Antibody Fv edits against a DUF3558 domain-containing protein

The target is a DUF3558 domain-containing protein from Goodfellowiella coeruleoviolacea: MATRKATDGYEVCTLLSKDELQRVVGGTFTNDPAGSGFCILQTKDPYQVVSLIVTVLDDETKAKGEQTTVGGNTAYQVVDEDGACDLHVMLTDDPKAFINTLDAGVAVISGGGDACEGARKLAEAVFAKLPNA

The starting Fv, numbered sequentially along each chain, is: VH: EVKLVESGGGLVKPGGSLKLSCAASGFTLSSYEMSWVRQTADKRLEWVASIITASNIYYSGSVKGRFTISRDIARNILYLQMSSLRSEDTAMYYCARRAEPGSPDVHWGQGTLVTVSS VL: DVVVTQTPLSLPVSLGDQASISCRSSEVPGPLRRYKYIEWYLQKPGQSPKLLIYKDSKRAPGVPDRFSGSGSGTDFTLKISRVEAEDLGVYYCFDNFFQFSKFGGGTKLEIK

All structures and binding effects here are computed predictions rather than measurements.

Q: What do heavy E33V, T53K and S55R do together with light K55Q?

A: They are predicted to impair binding severely. Originally, heavy T53 and S55 hydrogen-bond to target D8, and S55 also to the backbone of target G9 and Y10. Long side chains may crowd this loop, but the variant has no reliable pose to inspect.

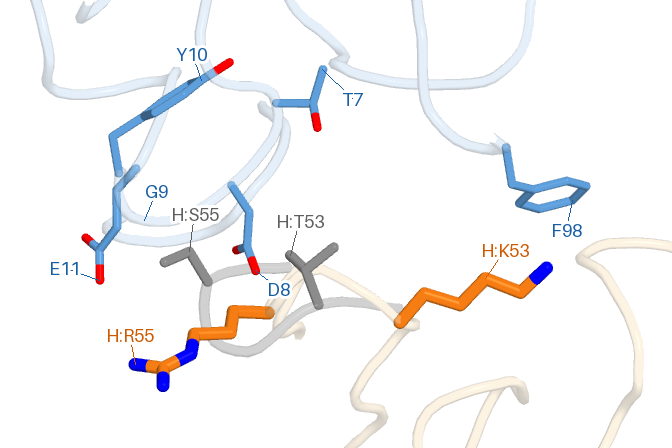
Heavy S55R and T53K near target D8, G9 and Y10, with old side chains gray, new ones orange and target residues blue. These views use one predicted model apiece and draw its polar contacts as dashes; the text counts only contacts that most of the models share.

Q: What about heavy T53S alone?

A: This edit is predicted to improve binding and enters the parent sequence. Serine keeps this CDR-H2 position's hydrogen bond to target D8 while shedding threonine's methyl group, possibly easing the fit. Light R34 also gains packing against target A84.

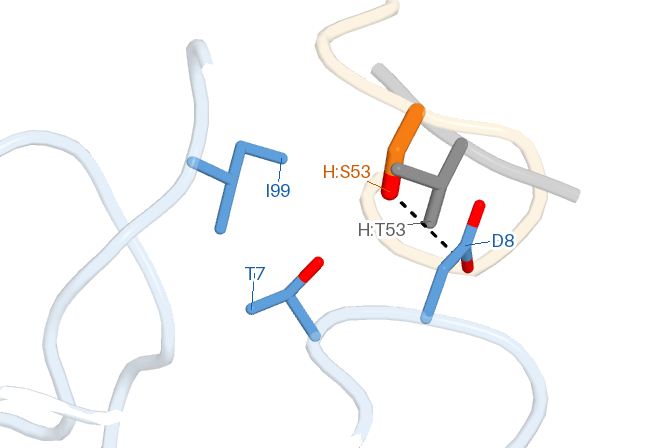
Heavy T53S beside target T7, D8 and I99.

Q: How do light P31L, R34Y, Y35F and F100M fare?

A: They are predicted to impair binding greatly, leaving no trustworthy pose. In the parent sequence, CDR-L1 residues R34 and Y35 both make polar contacts with target S51 and D86. Losing the arginine's charge and Y35's hydroxyl may matter, though neither is isolated.

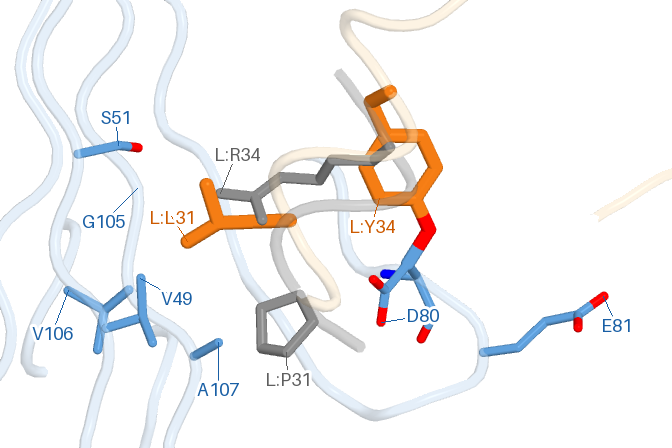
Light P31L and R34Y near target V49, S51 and A107.

Q: What follows from heavy Y32L and S55G with light L32V and Y35A?

A: The combination is predicted to impair binding. The pose changes, heavy G55 loses the hydrogen bonds to target D8 through Y10, and light A35 makes no lasting contact. Light V32 meets target I53 instead of I40 and V49.

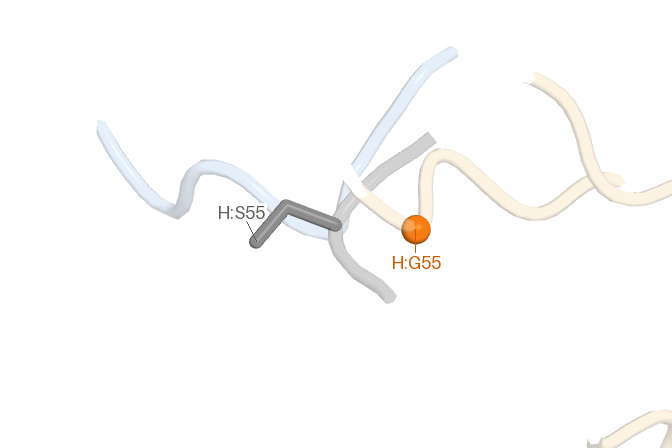
Heavy S55G, with the old binder overlaid on the new pose and no target residue close enough to draw.

Q: What happens with heavy S55K and A99I plus light G30N and K58H?

A: This variant is predicted to impair binding sharply. Heavy K55 keeps only its backbone hydrogen bond to target D8, and light H58 loses the salt bridge to target E60. New hydrogen bonds from light N30 to target D80 and D82 apparently cannot compensate.

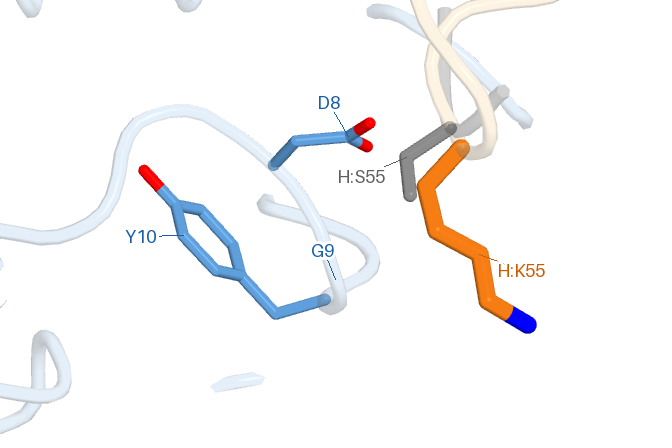
Heavy S55K beside target D8, G9 and Y10.

Q: And heavy S30N and Y58E with light P31R and K58P?

A: These are predicted to impair binding greatly. Light R31 adds hydrogen bonds to target V49, S51 and D80, but heavy E58 only grazes target G37 and F38, where tyrosine packs. Salt bridges from light K58 to target E60 and light R33 to target D82 disappear.

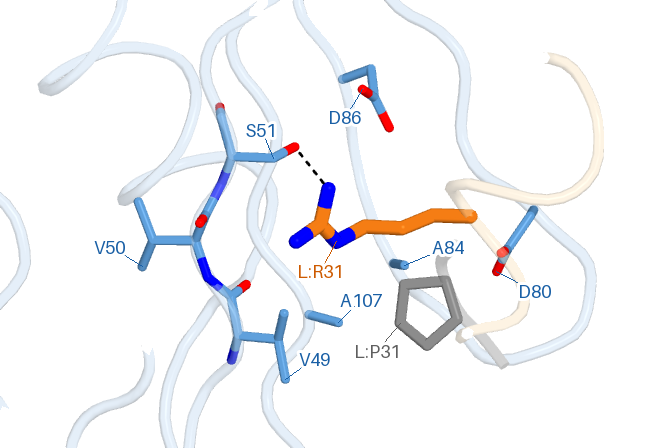
Light P31R near target V49, S51 and D80, with the old binder overlaid on the new pose.

Q: What is the effect of light P31R, R33M, R34G and F98L?

A: The set is predicted to impair binding severely. Light R31 takes over the salt bridge to target D86, but light M33 and G34 make no stable contact. In CDR-L3, leucine only brushes target I53, whereas phenylalanine packs against both F38 and I53.

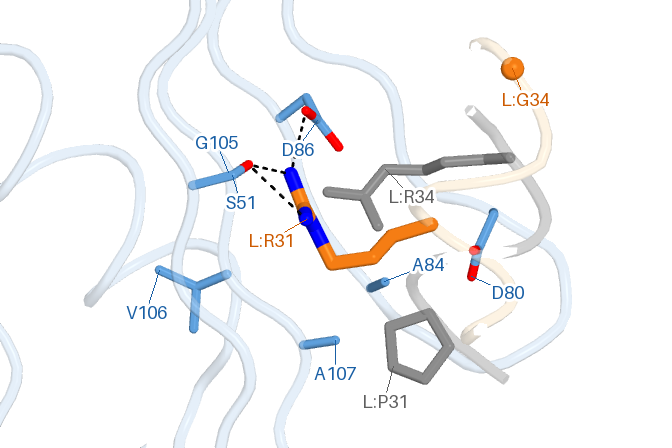
Light P31R and R34G near target S51, D80 and D86.

Q: How about heavy S31F, Y32W and A54K with light P31Y?

A: They are predicted to impair binding by a wide margin. Light Y31 still packs against target V49 and A107, but light R33 loses its salt bridge to target D82. The larger CDR-H1 rings find almost nothing to touch, so their bulk may be a burden.

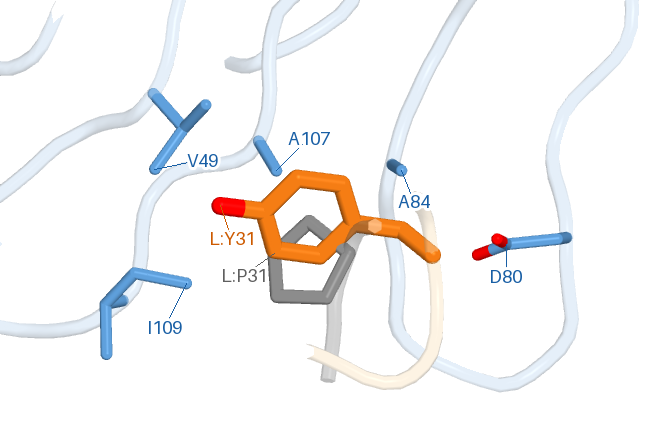
Light P31Y beside target V49, A84 and A107.

Q: What comes of heavy S31N, S53A, N56I and A99V?

A: Together they are predicted to impair binding greatly. Heavy A53 and I56 trade hydrogen bonds to target D8 and the V54 backbone for packing against D8 and G37. This suggests that CDR-H2 needs its polar groups.

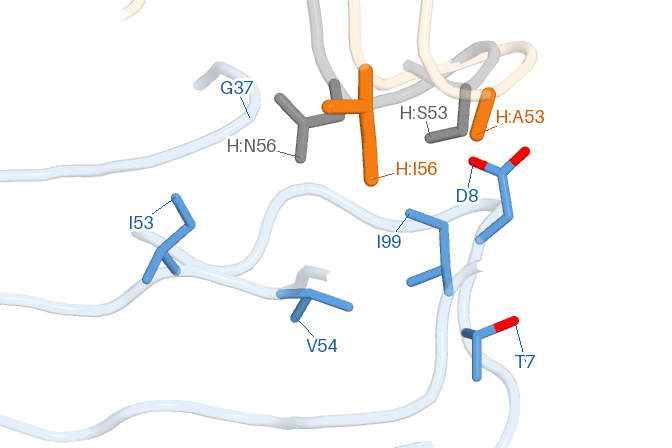
Heavy N56I and S53A near target D8, G37 and V54.

Q: Does light Y37H change anything?

A: It is predicted to impair binding. Neither residue contacts the target consistently, yet the pose shifts, separating heavy Y58 from target G37 and heavy E100 from target V56. The tyrosine may support CDR-L1 indirectly.

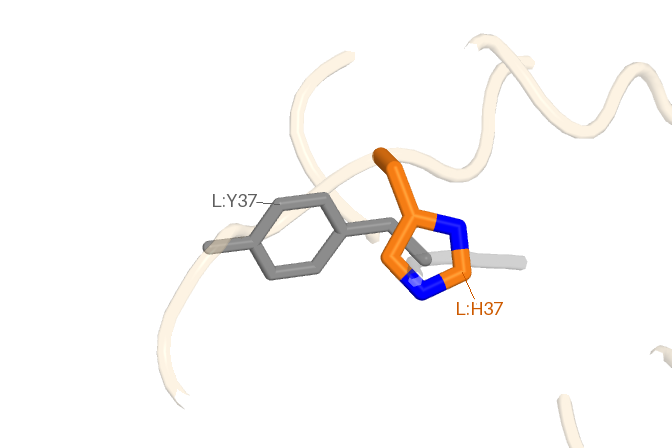
Light Y37H, with no target residue close enough to draw.

Q: What do heavy Y32V, S55Y and A99N do alongside light Y35L?

A: This group is predicted to impair binding severely. Heavy Y55 lies against target D8 through Y10 without serine's side-chain hydrogen bonds. Light L35 still packs against target F38 but, lacking a hydroxyl, no longer bonds to target S51 and D86.

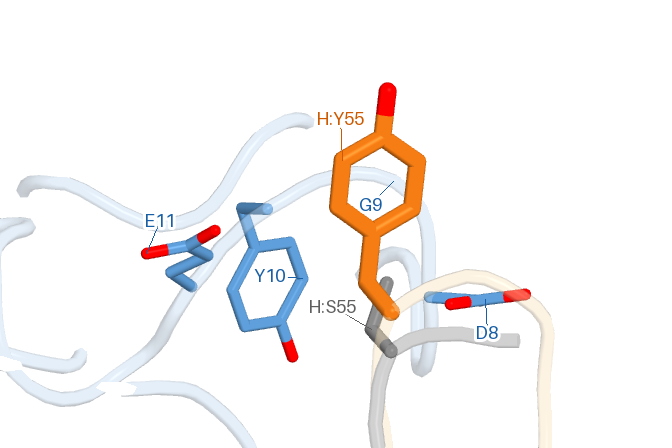
Heavy S55Y beside target D8, G9 and Y10.

Q: What about light P29K by itself?

A: It is predicted to leave binding essentially unchanged and is not carried forward. Proline has no lasting contact and lysine only skims target Y47 and V49, which suggests a tolerant position at the interface's edge.

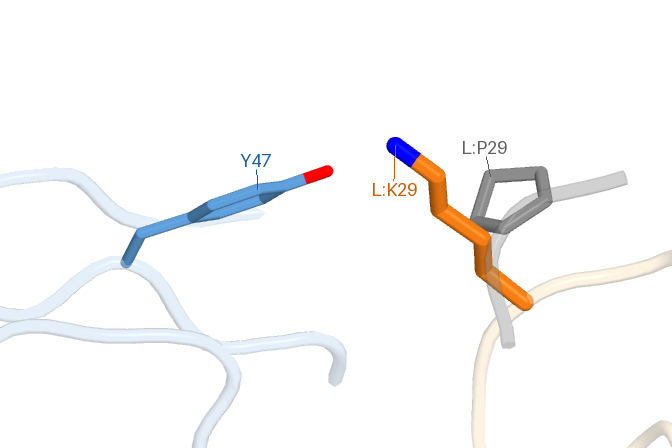
Light P29K near target Y47.

Q: How do heavy S31R and E100N fare with light Y37H and Q99E?

A: They are predicted to impair binding. Heavy R31 gains a hydrogen bond to the target K96 backbone and light E99 packs against target F38, but heavy N100 loosens from target V56. Light Y37H, already unfavorable alone, may contribute.

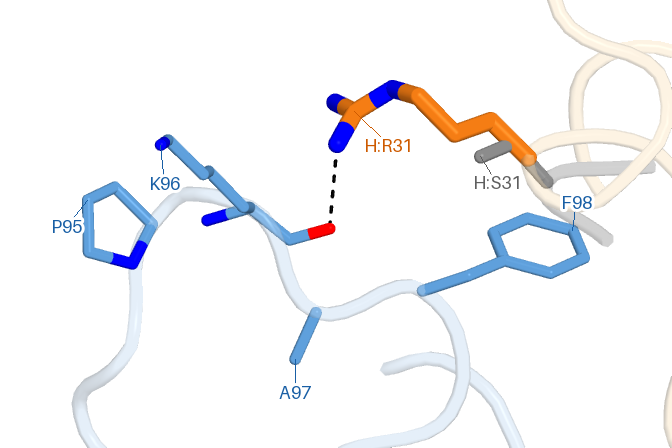
Heavy S31R beside target K96 and F98.

Q: What does heavy S31W do alone?

A: This edit is predicted to impair binding greatly. Serine grazes target F98, while tryptophan packs against target K96, and light R34 loses its contact with target A84. These small changes do not explain so large an effect.

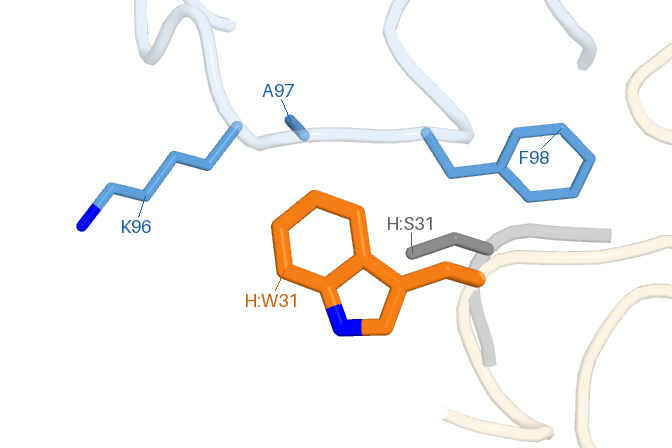
Heavy S31W beside target K96, A97 and F98.

Q: And heavy S55R alone?

A: It is predicted to impair binding severely. Arginine gains a salt bridge to target E11 but gives up serine's side-chain hydrogen bonds to target D8 and the G9 and Y10 backbone. A small hydroxyl seems to suit this loop, consistent with the poorer variants carrying glycine, lysine or tyrosine here.

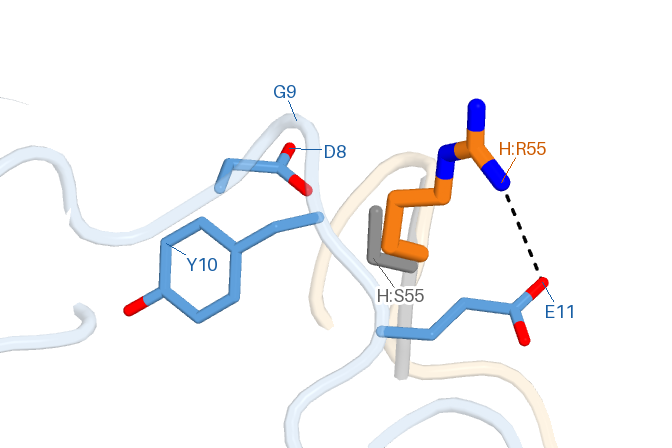
Heavy S55R beside target D8, Y10 and E11.

Q: What results from heavy Y32N and A54S with light P29K and R34G?

A: They are predicted to improve binding, and all enter the parent sequence. The edited residues gain little: heavy S54 keeps its backbone hydrogen bond to target D8, heavy N32 and light K29 merely graze the target, and light G34 forfeits the salt bridge to target D86. Elsewhere, heavy S53 loses its bond to target D8, while heavy S31 and E100 now pack against target F98. Glycine may let CDR-L1 settle differently, but it also appears in a much poorer variant, so no single edit earns the credit.

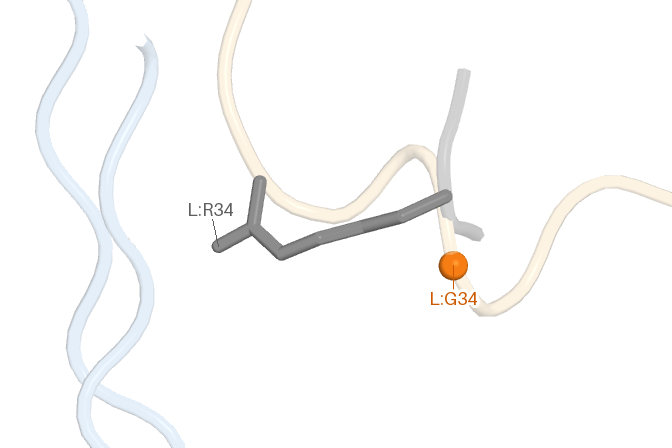
Light R34G, with the old binder overlaid on the new pose and no target residue close enough to draw.

The best design overall carries heavy Y32N, T53S and A54S with light P29K and R34G, and is predicted to bind far better than the start: VH: EVKLVESGGGLVKPGGSLKLSCAASGFTLSSNEMSWVRQTADKRLEWVASIISSSNIYYSGSVKGRFTISRDIARNILYLQMSSLRSEDTAMYYCARRAEPGSPDVHWGQGTLVTVSS VL: DVVVTQTPLSLPVSLGDQASISCRSSEVKGPLRGYKYIEWYLQKPGQSPKLLIYKDSKRAPGVPDRFSGSGSGTDFTLKISRVEAEDLGVYYCFDNFFQFSKFGGGTKLEIK

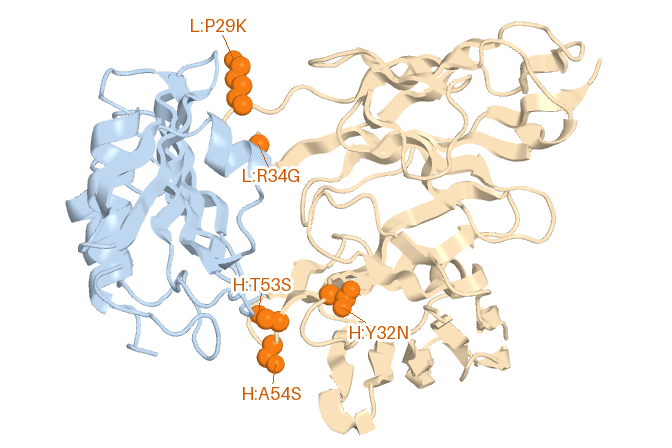
The whole final complex, with the target pale blue, the binder pale orange and changed side chains as orange spheres.

For this target, the predictions favor small polar residues in CDR-H2: serines at heavy 53 to 55 beside target D8 through Y10, especially S55, and heavy N56 bonding to the target V54 backbone. Hydrophobic contacts pair heavy I52 with target F98 and I99, and light P31, L32, F98 and F100 with the patch around target F38, I40, V49 and I53.

The final model also favors positive side chains facing the target's acids, with light R33 at D80 and D82, light K55 at D58 and E60, and light K58 at E60. Tyrosines at light 35 and 37 hydrogen-bond to target D103 and D58. The clearest edits to avoid are heavy S55R, heavy S31W and light Y37H, each predicted to impair binding on its own. Larger residues at light 31 also look risky, though they appear only alongside other edits.